# Side-chain changes in a minibinder against a STAS/SEC14 domain protein

The starting design was a 67-residue, four-helix minibinder, modelled with its second helix lying in a largely hydrophobic cleft of a STAS/SEC14 domain-containing protein from Cyanobacteriota. All structures and binding effects described here were computed, and none was measured.

Target sequence: MIEYRNNPNNNIVEISVEGKITEADFDHVIAQLKADIEKHGKLRILEEIRSFTGIDPIALWKDVRFGFAHVNDFTHAAVVADAKWMRTFAEAVSSVLSVEVKAFEASQIEAARTWLMNI

Starting design: SKETIKKLLKAAVKSGGPFSIFIAYDAVKRMEEEPLSDEELEEVLEEASGDPEVAKKMAKALREFPQ

Co-folded model of the target and the binder:
């Protein structure tokens, strides 16, 4: 399941992931991301990972294609997750990409929002 | 297949999308059944990142996964 939130007055979008990502979940979120990219250009994104248990194989390959097509459409990403490996991996990837990634624990979601708003 | 695992790891590093971490998760789940050696894992991550120290950090993160 993926929930999507945007704000018409800025370029910050939020997603929340819980459990498994289905093809329908992924298609719906991608359509909303593309619309906001078209409207605002580059986005700042908050990714809240409440839990994650897997991704449908078709959504996985769509995810790969979306990433390469839109690698320059995100400037900042806040990753909110309790799993340490997720936070460590996200920050390591930031060192090789143009997107600035900052990781937060689940209890720090408001700090993540503040960080994105003060850019 | 190890080839699929390596392809997913490269995509997770190079795509830079907001969902790249879920690509990494799927690769690690596959490694539970078809493990890469420590050398194979660091080698593919170094190829993808262009930096051996970043590759070591990523490899360490992925090895902590089975929590």
């Amino acid at each position: 399941m993926i929930e999507y939130r945007n704000n018409p007055n800025n370029n910050i979008v939020e997603i929340s992931v819980e459990g498994k990502i289905t093809e329908a979940d992924f298609d719906h979120v991608i359509a909303q991301l593309k619309a906001d990219i078209e409207k605002h250009g580059k986005l700042r994104i908050l990714e809240e990972i409440r839990s994650f248990t897997g991704i449908d194989p078709i959504a996985l390959w769509k995810d790969v294609r979306f990433g390469f097509a839109h690698v320059n459409d995100f400037t900042h990403a806040a990753v909110v997750a309790d799993a340490k490996w997720m936070r460590t991996f996200a920050e390591a990837v930031s060192s090789v990409l143009s997107v600035e990634v900052k990781a937060f624990e689940a209890s720090q979601i408001e700090a993540a929002r503040t960080w994105l708003m003060n850019i | 297949s190890k080839e699929t695992i390596k392809k997913l790891l490269k995509a997770a590093v190079k795509s830079g999308g907001p969902f790249s971490i879920f690509i990494a998760y799927d690769a690690v789940k596959r490694m539970e059944e078809e493990p890469l050696s420590d050398e194979e894992l660091e080698e593919v991550l170094e190829e993808a990142s262009g930096d051996p120290e970043v590759a070591k950090k990523m490899a360490k993160a992925l090895r902590e996964f089975p929590q």

Binder F19, in the loop before helix 2, sat among target I15, F26, L33 and D63, while binder F22 reached target V17, I21, I49 and F52. Helix 1 lay mainly along target L60, V64 and F68, and helix 4 covered the target helix bearing W85, F89 and A92. This design served as the first running best.

## 1. V13D, I23L and M58W

The calculation strongly disfavored the combination of V13D, I23L and M58W. No reliable complex emerged, so the new contacts were unknown. Binder V13 and M58 had both faced target F89 and V93, and binder I23 had rested on target L60, D63 and V64. A charge or a bulky indole may have been hard to accommodate beside F89, but no mutation was tested alone.

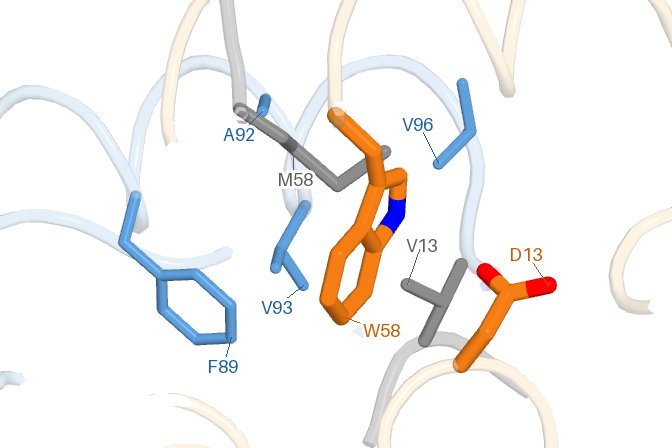
Binder M58W and V13D near target F89, A92, V93 and V96, with old side chains in gray, new ones in orange and target residues in blue. Only one of the repeated predictions is pictured each time, with dashes for its possible hydrogen bonds; the text goes by what most predictions agree on, which may be fewer bonds.

## 2. M58A

M58A was favored by the calculation and became the running best. In helix 4, methionine had spanned target F89, A92 and V93, whereas alanine kept only F89. Binder V13 gained contact with target V93, and binder V54 loosened against target A92. The smaller side chain plausibly let the neighboring helices settle more comfortably on this surface.

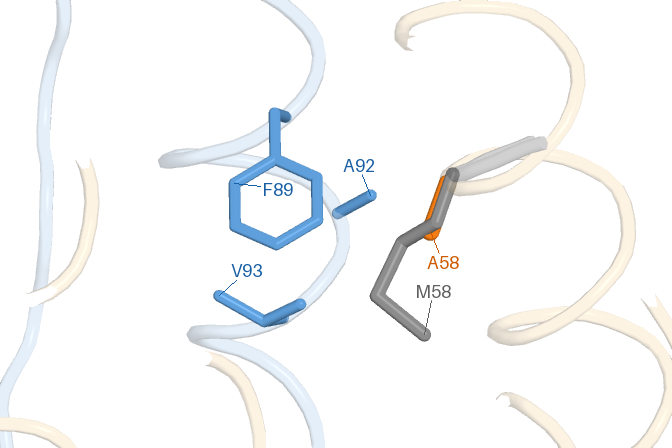
Binder M58A with target F89, A92 and V93.

## 3. P18H and D26M

Together, P18H and D26M were strongly disfavored. Histidine retained the loop's contacts with target I45 and F74, and methionine in helix 2 added target I55 to the existing L60 contact. Binder I21 also gained packing, although binder S15 lost target F68. These contacts did not explain so large a setback.

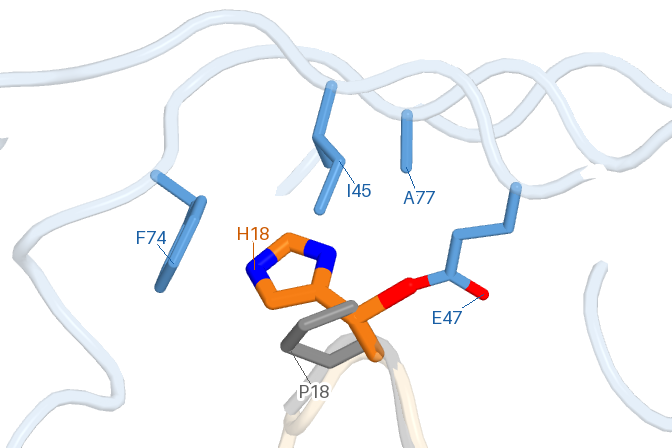
Binder P18H with target I45, E47, F74 and A77.

## 4. I21G, F22G and V54A

The variant carrying I21G, F22G and V54A was heavily disfavored and could not be placed reliably on the target. Binder I21 had met target W85 and M86, binder F22 had filled the pocket around target I49 and F52, and binder V54 had only grazed the surface. The glycines probably cost both hydrophobic packing and stability in helix 2.

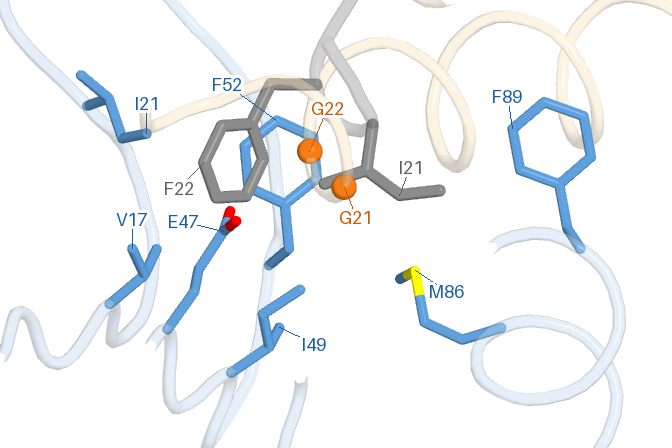
Binder F22G and I21G with target V17, I21, I49, F52, M86 and F89.

## 5. F22Y and D51N

The calculation favored F22Y with D51N, and both joined M58A in the running best. Tyrosine preserved the ring's contacts with target V17, I21, I49 and F52, and added packing and a hydrogen bond to target E47. Binder loop residue 51 only brushed target V96 before and after. A hydroxyl suits a pocket containing a carboxylate, though its effect was not separated from that of D51N.

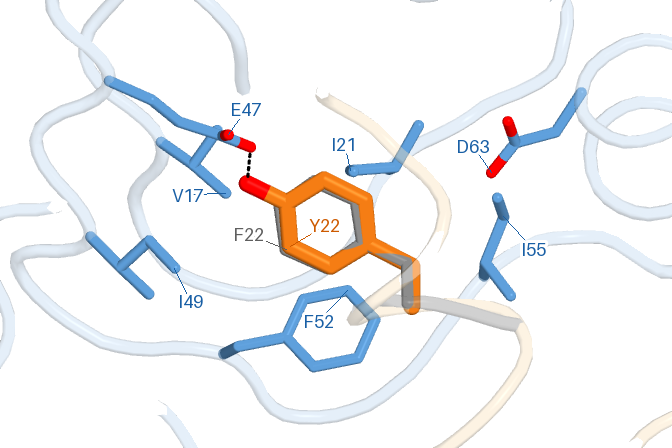
Binder F22Y with target V17, I21, E47, I49 and F52.

## 6. S15Y, I21L and V44A

S15Y, I21L and V44A were disfavored as a set. In helix 1, residue 15 kept target F68 but lost G67. In helix 2, residue 21 kept target M86 and exchanged I49 for V79 and F89. Binder Y22 lost its hydrogen bond to target E47, and binder K14 left target F68. Residue 44, in binder helix 3, made no persistent contact in either form, so any effect there was presumably indirect.

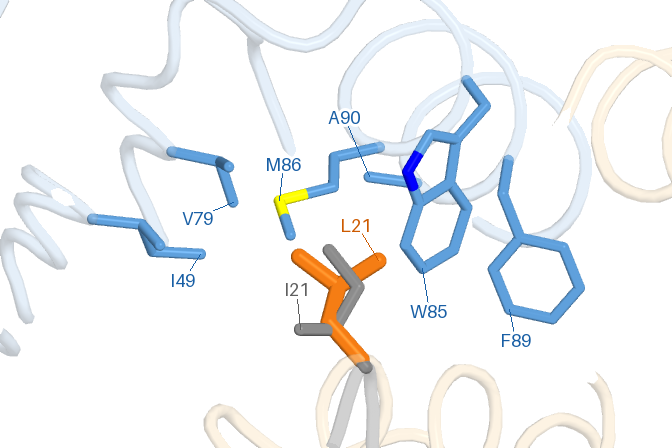
Binder I21L with target I49, V79, M86 and F89.

## 7. A12V, D26W and V54I

Introducing A12V, D26W and V54I gave a strongly disfavored variant with no dependable binding geometry. Previously, binder A12 had met target F89, binder D26 had met target L60, and binder V54 had skimmed the surface near target V96. Every mutation added bulk, which suggested crowding without showing where.

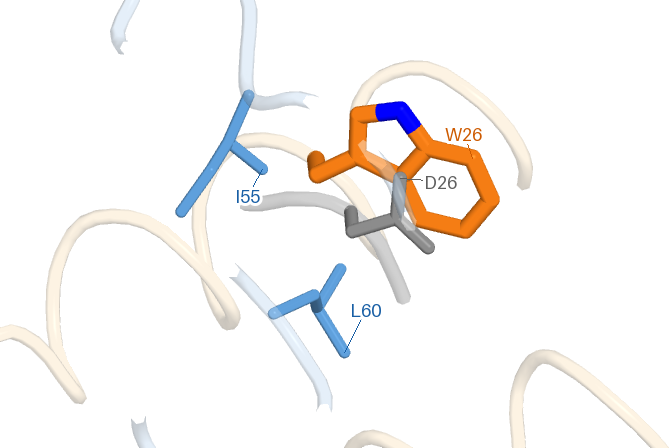
Binder D26W with target I55 and L60.

## 8. L8I, S20H and F65L

Relative to the running best, L8I, S20H and F65L were sharply disfavored. Binder residue 8 still met target L60 and W61, and residue 65 still met target W85. Binder S20 had lightly touched target D63, whereas histidine leaned on target F89. Binder Y22 lost its bond to target E47. The larger residue at position 20 may have shifted helix 2.

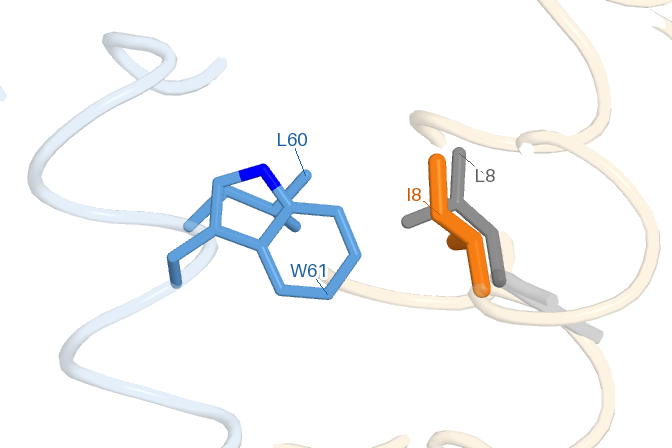
Binder L8I with target L60 and W61.

## 9. K57Q and L62M

The helix 4 pair K57Q and L62M was strongly disfavored by the calculation. Residue 57 remained in marginal contact with target T88 and A92. Binder L62 had bridged target W85 and F89, but methionine held only F89. Branched leucine may have fitted these rings better, although the lost lysine charge could also have mattered.

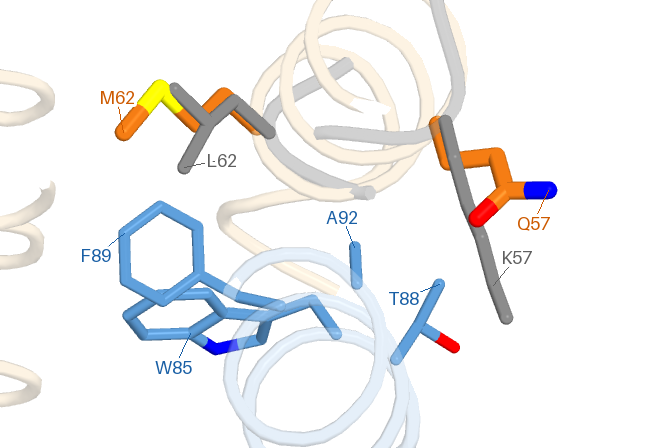
Binder L62M and K57Q with target W85, T88, F89 and A92.

## 10. F19L and F65N

F19L combined with F65N was disfavored by a wide margin. Leucine kept target F26, D63 and F66 but no longer reached I15, V29 or L33. In the binder's C-terminal loop, asparagine gave up the contact with target W85. A new hydrogen bond from binder Y25 to the backbone of target F52 apparently did not make up for the loss of both aromatic rings.

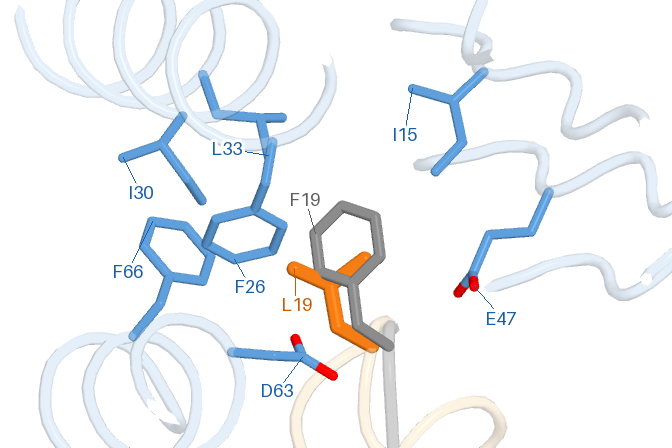
Binder F19L with target I15, F26, L33, D63 and F66.

## 11. A24V

A24V was neither clearly favored nor disfavored, and the running best kept alanine. From helix 2, valine touched target W85 as well as F89. Binder I21 gained target F89 and binder V54 gained target V93, while binder A12 lost F89. The modest extra bulk seemed to redistribute packing without a net benefit.

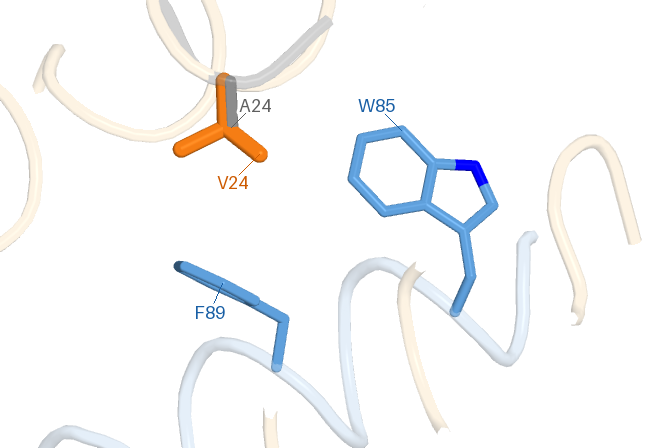
Binder A24V with target W85 and F89.

## 12. G16P, F19Y and Y25W

The calculation heavily disfavored G16P, F19Y and Y25W together. Where glycine had made little contact, proline met target G67, V71 and L97. Tryptophan added target G54 to F52, T53 and W85, but tyrosine at binder position 19 lost target I15 and V29. Binder L8, V13 and S15 also lost contacts. Proline may have displaced helix 1, or the new hydroxyl may have suited its mostly nonpolar pocket poorly.

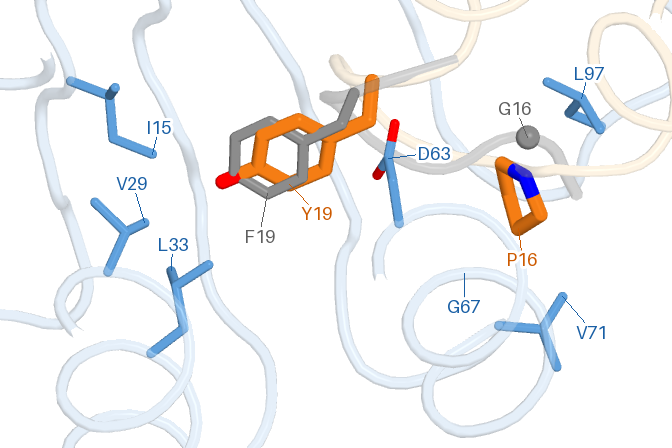
Binder F19Y and G16P with target I15, V29, L33, G67, V71 and L97.

## 13. Y22A, V54I and F65P

A variant with Y22A, V54I and F65P was strongly disfavored. Alanine retained only target F52 from the tyrosine's pocket, proline lost target W85, and isoleucine pressed more firmly on target V96. Binder F19 also changed partners, leaving target L33 and F66. Removing the aromatic side chains likely left gaps that the new contacts could not offset.

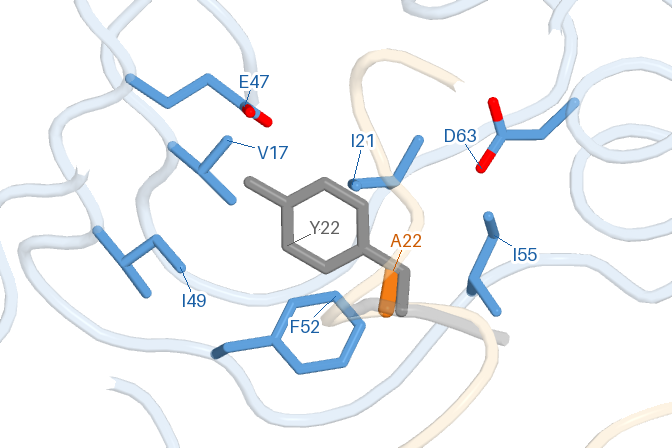
Binder Y22A with target V17, I21, E47, I49 and F52.

## 14. S15Y, I21L and V28L

S15Y, I21L and V28L were favored by the calculation and entered the running best. Binder Y15 kept target G67 and F68, and binder L21 kept target M86 while trading I49 for F89. In helix 2, L28 reached target W85, where valine had made no lasting contact. Binder A24 also met W85, and binder E64 formed a salt bridge with target K84, although binder Y22 lost its bond to target E47.

Variant 6 had the same parent and shared S15Y and I21L. The different outcome therefore traced to adding L28, retaining V44, or both, with fuller packing around target W85 a plausible reason.

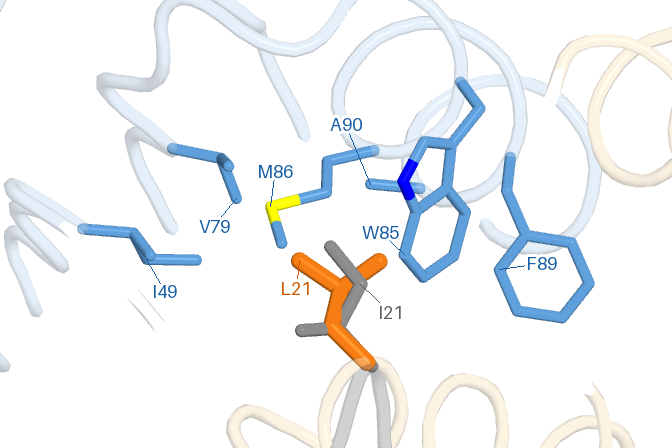
Binder I21L with target I49, W85, M86 and F89.

## 15. L21A, I23V and A61L

L21A, I23V and A61L were jointly disfavored by a large margin, and no trustworthy complex was obtained. The first two shortened helix 2 side chains that had met target M86 and F89, and target L60, D63 and V64, respectively. The third enlarged a helix 4 residue lying against target T88 and F89. Cavities, crowding or both could have been responsible.

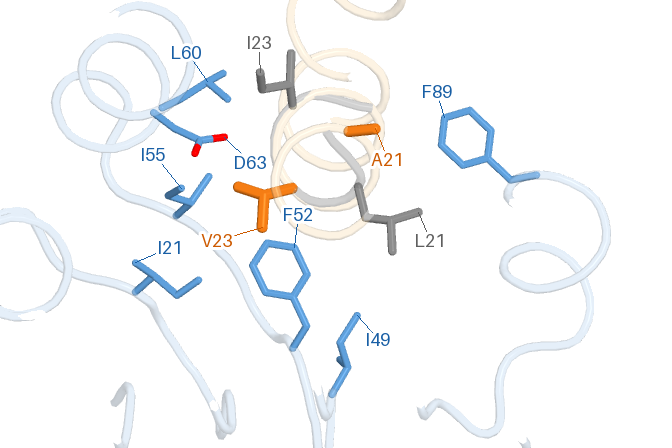
Binder L21A and I23V with target I49, F52, L60, D63 and F89.

## 16. A24L

On its own, A24L was strongly disfavored. Leucine touched target W85 and F89, as alanine had. Binder L21 lost target F89, however, and binder V54 replaced V13 against target V93. Since valine had been tolerated in an earlier background, leucine probably exceeded the space available here.

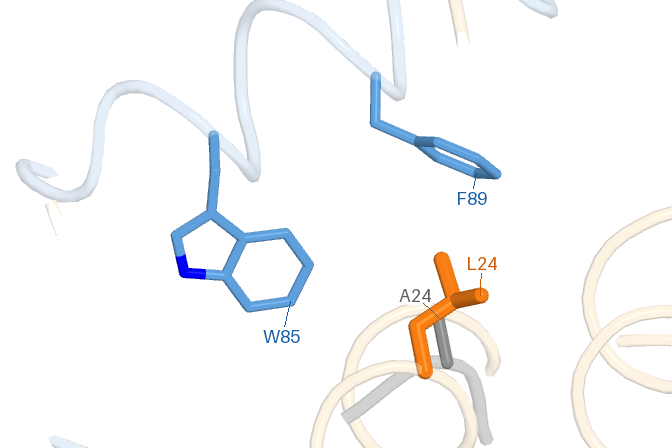
Binder A24L with target W85 and F89.

## The final design and the target's preferences

Variant 14 was the overall best and was strongly favored by the calculation over the starting design. It carried S15Y, I21L, F22Y, V28L, D51N and M58A, and its interface was predicted with confidence.

Final design: SKETIKKLLKAAVKYGGPFSLYIAYDALKRMEEEPLSDEELEEVLEEASGNPEVAKKAAKALREFPQ

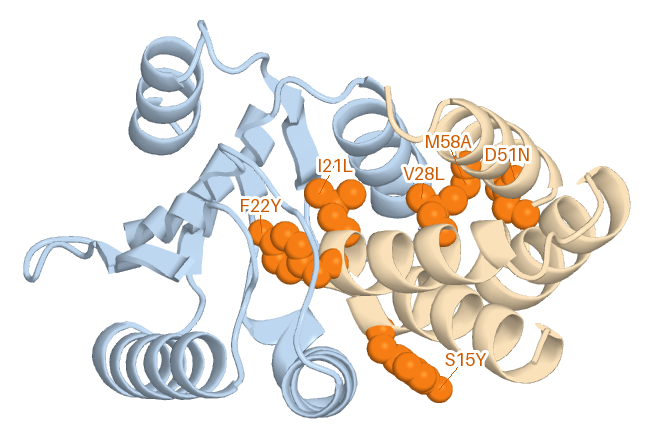
The whole final complex, with the target in pale blue, the binder in pale orange and side chains that differ from the start as orange spheres.

The predictions favored aromatic anchors in the cleft: phenylalanine at binder position 19, against target F26 and L33, and a ring at position 22, against target I49 and F52. Tyrosine served at 22, although its hydrogen bond to target E47 was dispensable. Binder L21, I23 and Y25 supplied substantial hydrophobic side chains around these anchors, and binder Y15 covered target G67 and F68.

Around target W85 and F89, the preferred design combined large hydrophobic residues at binder positions 28, 62 and 65 with small ones at 24, 58 and 61. Single mutations supported alanine over methionine at 58 and alanine over leucine at 24. The remaining preferences rested on combined mutations and were less certain. Overall, the predictions favored keeping the anchors and helix 2 packing intact, and avoiding added bulk where the binder already lay close to target F89.